The target was an SRPBCC family protein from Actinomycetes, possibly represented here by a single domain. Its site combined a helical surface, bearing both charged and nonpolar side chains, with an adjoining pocket lined by helix, strand and loop residues. The binder was a 72-residue minibinder with two helices and a C-terminal loop. All structures and outcomes reported here were computed with a structural model and, though plausible, have not been verified by experiment.

Target sequence: MTATRHLTGRFPLAMAPAAAFPLFTARGEERWVPGWQPRFPVSTVDDSEPGTVFETTVDGECTTWIVLDREPDRRISYARVTPGSRAGTVTVEIEPSGTGCTVTVTYQLTPLSPAGERALADFAAEYPEFLRSWETMIKALG

Starting binder sequence: GEEESEGGLSEEEKEERRRERKIRLKEVRELMKIVEAFEEEHEGDDSELVKAIIQLFYKILAFLFSLVLPPF

Predicted complex (target, then binder):
């Protein structure tokens, strides 16, 4: 049975929101996500302007992304489609916390196939570790 | 090249890969606990060597996580 999954979690970063926000744009993720290589069909200087389109490939799966909304230093959201697998949205929200921030990441994904349903079920079961991996990879920047 | 195998994995092979990935994720979690314990043991130690060692551990953990939990 196909059902949309709503996955949310959060993690702290020891940096101000203005330092954290650029890490979650398409090109910003290149700094800390191994294998992340966004391709822009139309050359752009502002990779986080709403309406911007980019593509990524992970393990042979191509995903198309569209920036939906941006509030600098606070929030960025994307629509994304992995054909034959899954589609939906990803939202990153950043809230000040002491001298640092708290990052909340929400995936809302609908499976498009039985294989997509299995992939999404695994992702949901591992979501806390997935966000822990983001925190770890960002900490590894130094 | 090799012929394309875009749907060539059996359901049994797919399940084995899923089991192997879960085992590897568990191993990475255990390593993370060890690194966190080292960091806690040296809490407040401002030496540049300790800071560099901790940073190296995080780079290793980040790499291992990337192999098990790729972008989704």
């Amino acid at each position: 049975m196909t059902a949309t999954r709503h996955l949310t979690g959060r993690f702290p970063l020891a940096m101000a929101p203005a330092a954290a926000f650029p890490l979650f744009t398409a090109r910003g993720e290149e700094r800390w996500v191994p294998g992340w290589q966004p391709r822009f069909p139309v050359s752009t200087v502002d990779d986080s302007e709403p309406g911007t389109v980019f593509e990524t490939t992970v393990d042979g799966e191509c995903t198309t992304w569209i920036v939906l909304d941006r509030e600098p230093d606070r929030r960025i959201s994307y629509a994304r489609v992995t054909p034959g697998s899954r589609a939906g949205t990803v939202t990153v929200e950043i809230e000040p916390s002491g001298t640092g921030c708290t990052v909340t990441v929400t995936y809302q994904l609908t499976p498009l196939s039985p294989a997509g349903e299995r992939a999404l079920a695994d992702f949901a079961a591992e979501y806390p570790e997935f966000l822990r991996s983001w925190e770890t990879m960002i900490k590894a920047l130094g | 090249g090799e012929e394309e195998s875009e749907g060539g994995l059996s359901e049994e092979e797919k399940e084995e890969r899923r089991r192997e990935r879960k085992i590897r994720l568990k191993e990475v979690r255990e390593l993370m606990k060890i690194v966190e314990a080292f960091e806690e043991e040296h809490e407040g130690d401002d030496s540049e060597l300790v800071k560099a060692i901790i940073q190296l551990f995080y780079k290793i953990l980040a790499f291992l996580f990337s192999l098990v939990l790729p972008p989704f």

In the starting model, the binder's first helix formed salt bridges with target D122, E126, E129 and R132, and its second helix lay along target residues 133 to 142. The terminal loop placed binder P71 against target V33, W36 and V58, and binder F72 in the pocket. Each candidate was compared with the parent, the best design at that point. Replacements always refer to the binder.

The first candidate, K22R, was predicted to be neutral. The lysine, in the first helix, only grazed target D122 and E126, and the arginine made no persistent contact. A positive charge near these acids evidently did not guarantee a salt bridge, and the parent was retained.

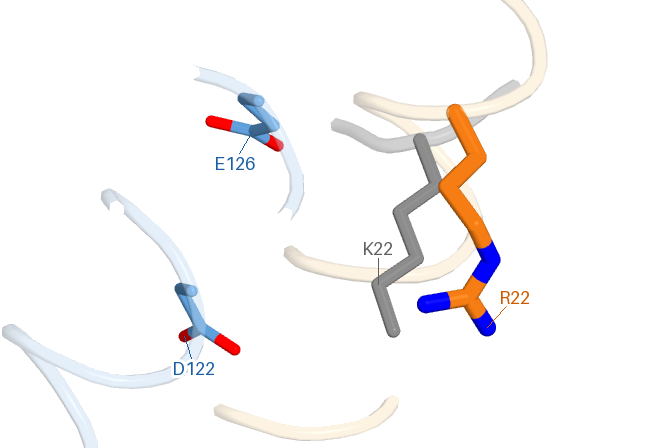
K22R near target D122 and E126, with the old side chain in gray, the new one in orange and target residues in blue. Only one of the repeated predictions is pictured each time, with dashes for its possible hydrogen bonds; the text goes by what most predictions agree on, which may be fewer bonds.

L25N/L61S/A62H was predicted to be strongly deleterious. In the parent, binder L25 rested on target E126, while in the second helix L61 brushed target T136 and A62 sat against target M137. The candidate could not be placed reliably on the target. Three nonpolar side chains had become polar, and histidine may have crowded a space suited to alanine, but their effects could not be separated.

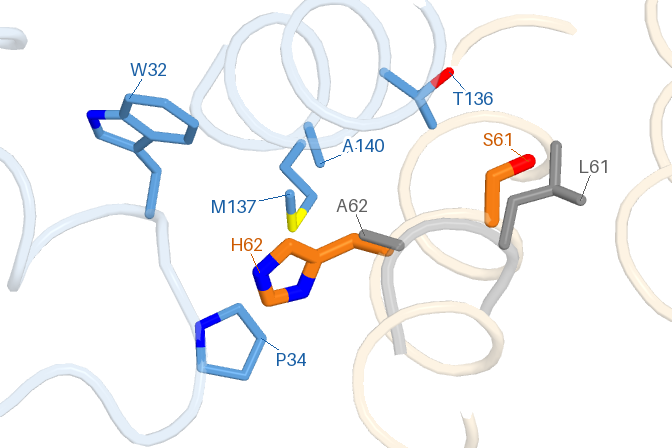
A62H and L61S with target W32, P34, T136, M137 and A140.

R18A/F65L/L69I was predicted to diminish binding. Binder position 18 lost its salt bridge to target D122, while leucine at 65 still lay against target S133 and T136. At the start of the terminal loop, L69 had covered target E126 and E129, whereas isoleucine only skimmed S133. Branching close to the backbone may have been a poor fit there, although this replacement was not tested alone.

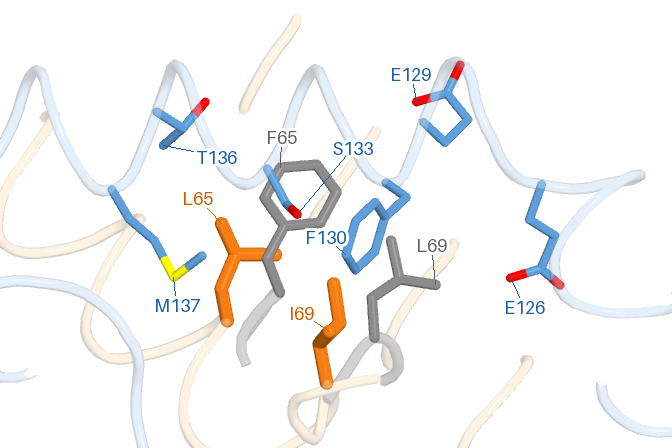
F65L and L69I with target E126, E129, F130, S133 and T136.

The prediction for L25Y was deleterious. The leucine had contacted target E126, but the tyrosine settled on E129. Binder R29 ceased to pack against that glutamate, and binder R21 lost its salt bridges to target D122 and E126. The larger ring appeared to disturb the charged contacts of its neighbors in the first helix.

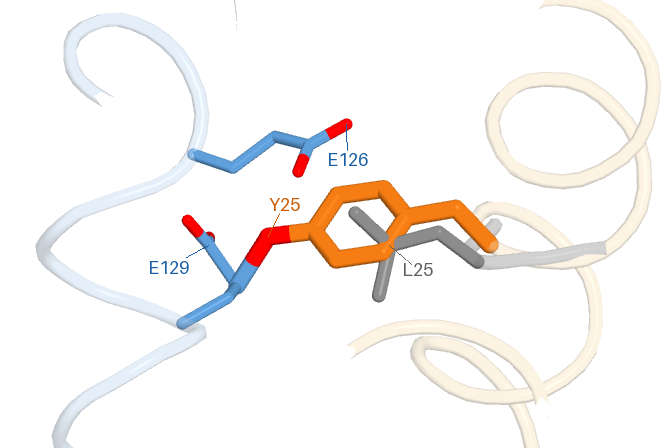
L25Y with target E126 and E129.

On its own, R18A was predicted to be neutral, and the parent was kept. The arginine had paired with target D122 but also pressed against the like-charged target R118, so removing it may have relieved a repulsion along with an attraction. This result pointed to F65L, L69I or their combination as the cause of the earlier decline.

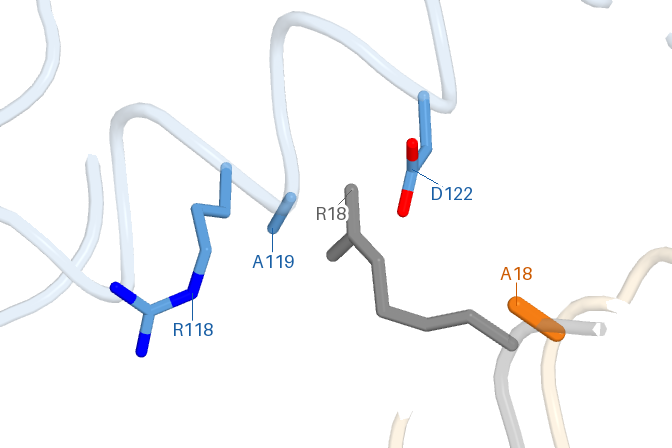
R18A with target R118, A119 and D122.

R18G/L25Y/F72M was predicted to diminish binding sharply. The binder's terminal phenylalanine had nestled among target R86, L109, A119, L120, F123 and F130, with its backbone hydrogen-bonded to target R80 and R86. No dependable bound arrangement emerged for the candidate. Loss of that ring was a plausible cause, but L25Y was already unfavorable alone, and glycine tends to destabilize helices.

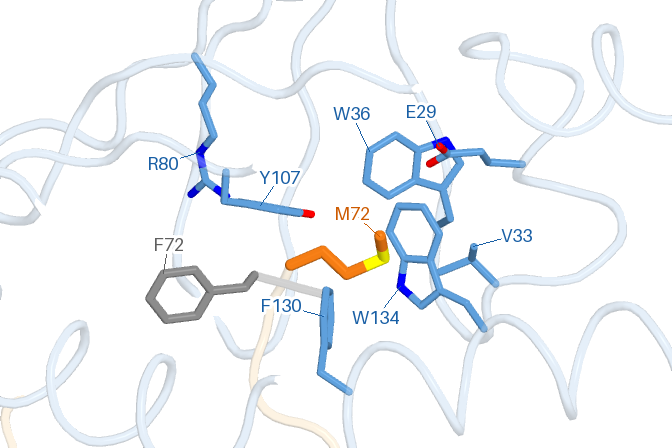
F72M with target V33, W36, R80, Y107, F130 and W134.

For E11W/K59Y/L61A, the predicted effect was neutral. Tryptophan gave binder position 11 a new contact with target R118. Tyrosine at 59 lay against target A140 in place of the lysine's hydrogen bond to its backbone, and position 61 remained marginal to target T136. Binder M32 also lost its packing on target R132. These peripheral exchanges brought no net advantage and were not adopted.

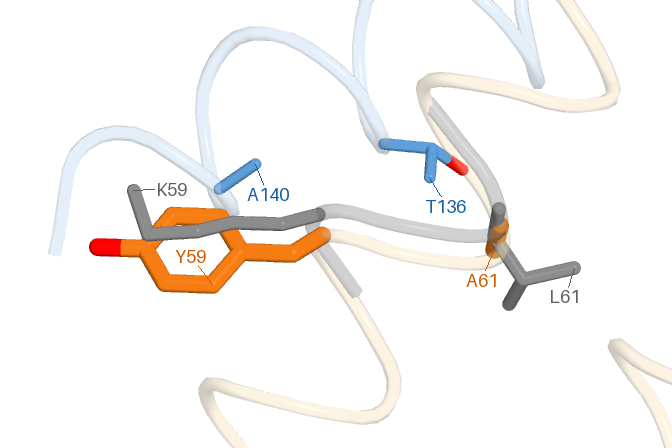
K59Y and L61A with target T136 and A140.

K59R was predicted to leave binding essentially unchanged. Arginine preserved the charge in the second helix, but rested against target A140 without the lysine's hydrogen bond. That bond therefore seemed to contribute little, and the parent stood.

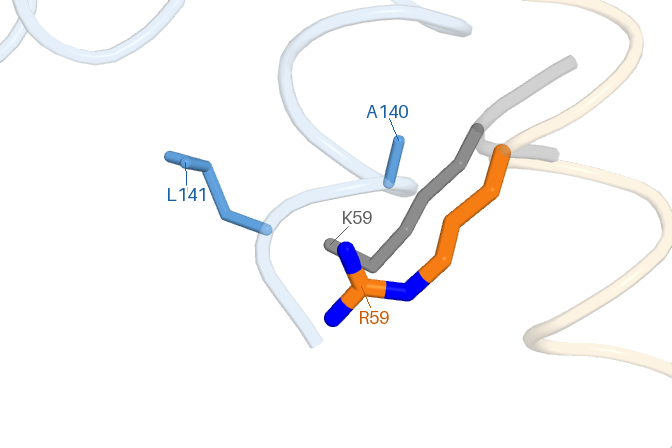
K59R with target A140 and L141.

A large deleterious effect was predicted for L69Y/P70T/F72L. Tyrosine at 69 added target F130 to its contacts, and threonine at 70 packed against target V58. Leucine at 72, however, abandoned the phenylalanine's pocket and both backbone hydrogen bonds, lying instead against target E29, W36, W65 and W134. Losing a proline may have loosened the loop, and the new contacts apparently could not offset the displaced terminus.

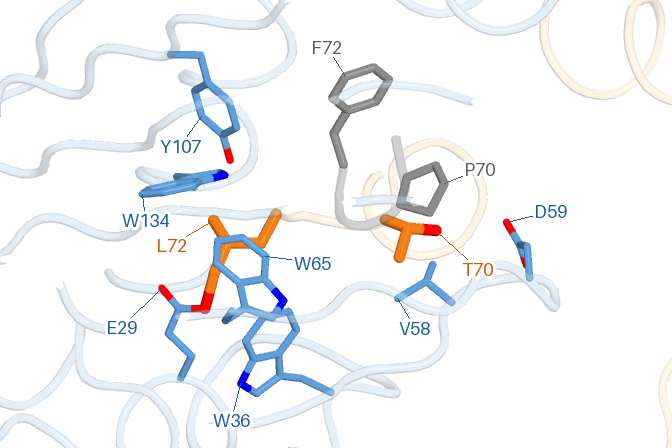
F72L and P70T with target E29, W36, V58, W65 and W134.

R18Q/K22D/F72W was predicted to be deleterious. Neither replacement in the first helix held a contact with the target, and aspartate put a negative charge near target D122 and E126. Tryptophan at 72 reached the same pocket residues as phenylalanine and kept the backbone hydrogen bond to target R80, but not that to R86. The pocket could thus admit a larger ring in the model, though either an imperfect fit or charge repulsion could have accounted for the decline.

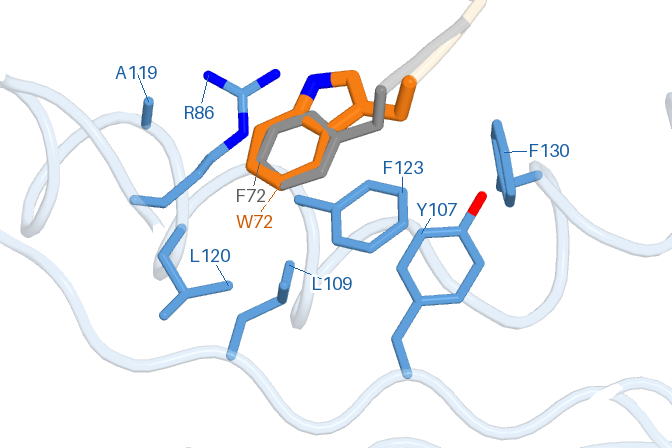
F72W with target R86, L109, A119, L120, F123 and F130.

The single replacement F72A was predicted to diminish binding. Alanine touched only target F130 and lost both backbone hydrogen bonds, while binder P71 no longer packed against target W36. With this position isolated, the result suggested that the phenyl ring both filled the hydrophobic pocket and positioned the surrounding loop.

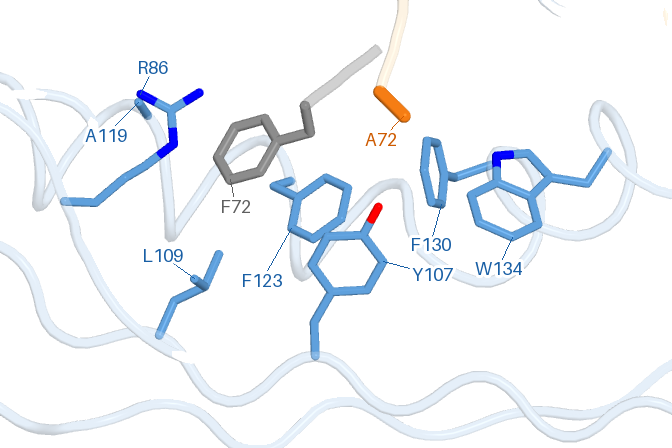
F72A with target R86, L109, A119, F123 and F130.

K59L was predicted to have a neutral effect and was not carried forward. Leucine lay against target A140, as tyrosine and arginine had, and binder Q55 lost its hydrogen bond to the backbone of target K139. Position 59 appeared to need neither a charge nor a hydrogen-bond donor.

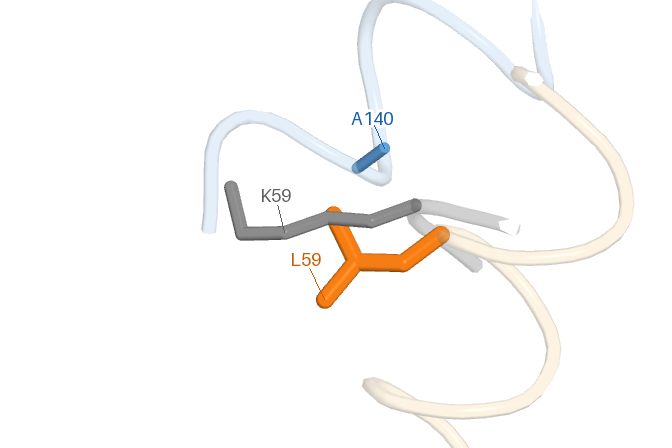
K59L with target A140.

With P71W, binding was predicted to diminish. Tryptophan retained the proline's contacts with target V33 and V58 but exchanged target W36 for W134. The contacts alone did not explain the decline, although proline's compact ring and restricted backbone may have helped to orient binder F72.

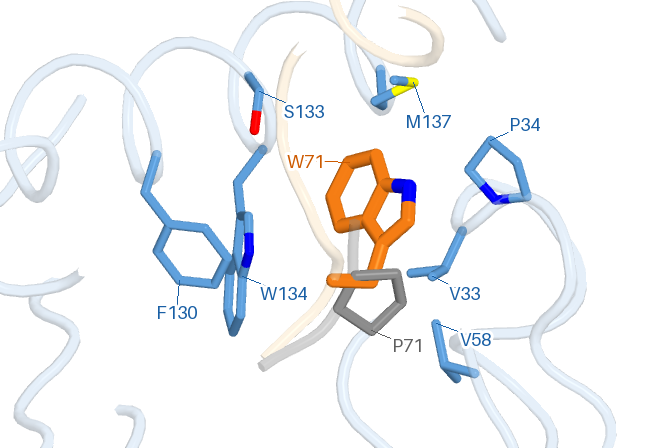
P71W with target V33, V58, F130 and W134.

L69F was predicted to be beneficial. Phenylalanine kept the leucine's contacts with target E126 and E129 and extended them to F130 and S133. Binder L61 also packed against target T136, while the salt bridge from binder R21 to target D122 disappeared. A flat ring probably covered this stretch of helix more fully. Tyrosine had made similar contacts, but any benefit could have been masked by the accompanying loop replacements. This candidate became the parent.

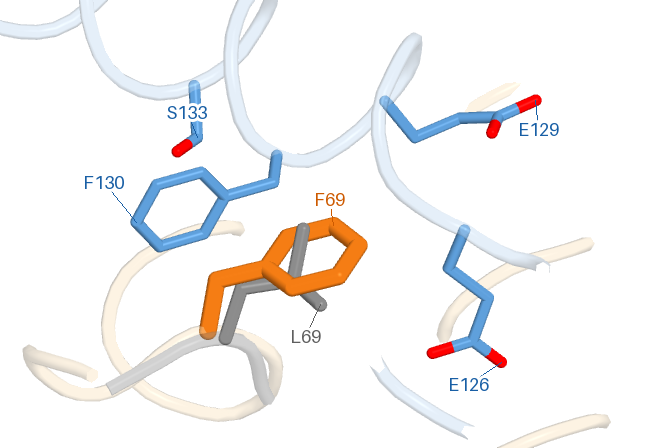
L69F with target E126, E129, F130 and S133.

K14R/V28I/F65Y was predicted to boost binding. Binder positions 14 and 28 had no lasting target contact before or after. In the second helix, tyrosine at 65 preserved packing on target S133 and T136, exchanged R132 for E129, and hydrogen-bonded to that glutamate. Binder L25 and L61 lost their packing on target E126 and T136, respectively. The new hydroxyl was the most direct explanation, although it was not tested separately. All three replacements passed into the new parent.

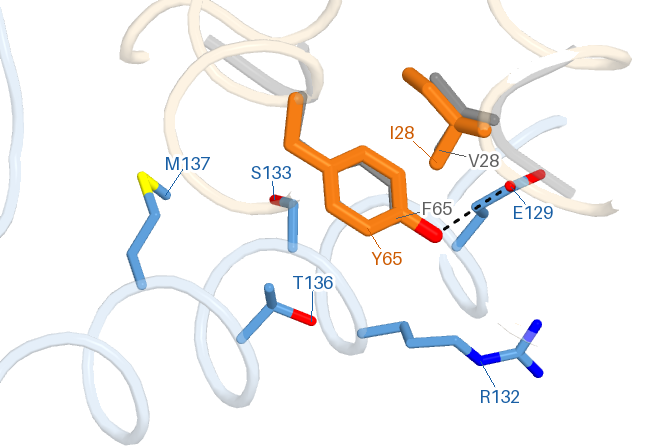
F65Y and V28I with target E129, R132, S133 and T136.

Relative to that parent, M32Q/Q55D/F69M was predicted to be deleterious. Glutamine at 32 gained packing on target R132 and a hydrogen bond to T136, but aspartate at 55 lost the hydrogen bond to the backbone of target A140. Methionine at 69 retained target F130 and S133 while releasing E126 and E129, and binder Y65 also lost its hold on E129. The pattern suggested that the two aromatic rings supported each other, though Q55D may have shared responsibility.

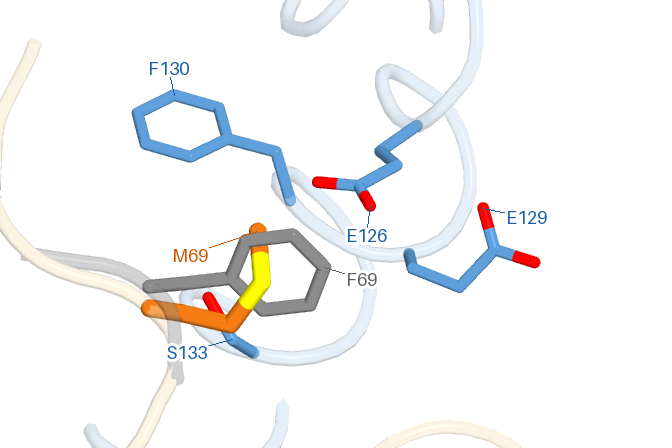
F69M with target E126, E129, F130 and S133.

E6D was predicted to be neutral, leaving the parent in place. The glutamate, in the binder's N-terminal loop, had formed a salt bridge with target R118 that the shorter aspartate did not maintain. An exposed ion pair from a presumably flexible segment seemed to add little.

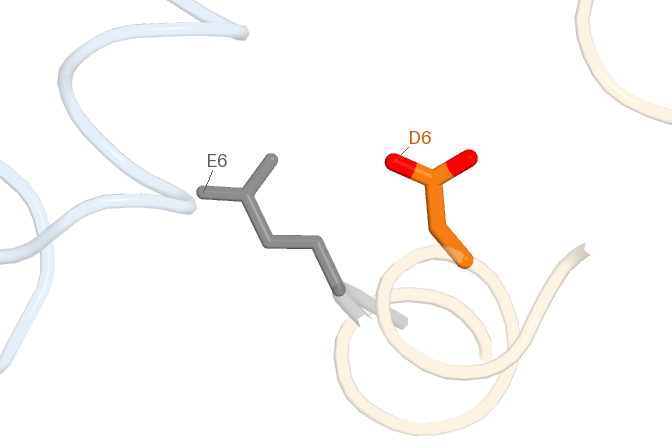
E6D, with the old binder laid onto the new pose and no target residue close enough to be drawn.

The best design overall was K14R/V28I/F65Y/L69F, which had a confidently modelled interface and was predicted to bind better than the starting design.

Final binder sequence: GEEESEGGLSEEEREERRRERKIRLKEIRELMKIVEAFEEEHEGDDSELVKAIIQLFYKILAFLYSLVFPPF

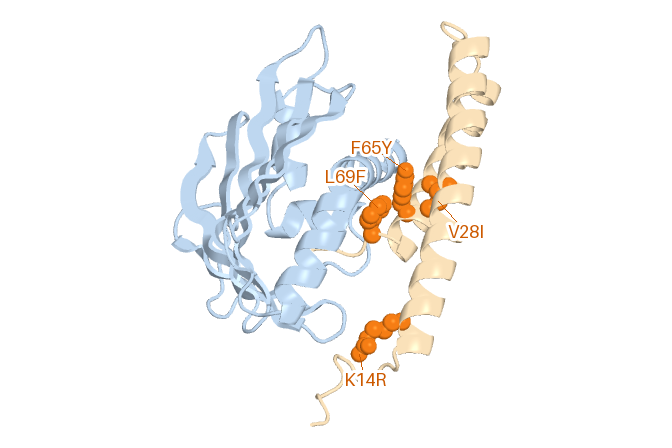
The final complex, with the target in pale blue, the binder in pale orange and side chains differing from the start as orange spheres.

Taken together, the predictions favored an interface built on the binder's terminal loop and the end of its second helix. Phenylalanine was preferred at 72, filling the pocket around target L109, L120, F123 and F130 while its backbone engaged R80 and R86. Proline suited position 71, against target V33, W36 and V58. Phenylalanine at 69 covered the target helix from E126 to S133, and tyrosine at 65 probably helped by pairing aromatic packing with a hydrogen bond to target E129.

Around this core, the favored design kept a small A62 against target M137, Q55 bonded to the backbone of target A140, and R21 and R29 paired with target E126 and E129, although these residues were not varied singly. Binder positions 6, 18, 22 and 59 tolerated the single replacements tried. The predictions argued against shrinking the side chain at 72 or placing bulky rings at 25 and 71 and, less directly, against nonaromatic replacements at 65 and 69 or polar residues at 25, 61 and 62 together.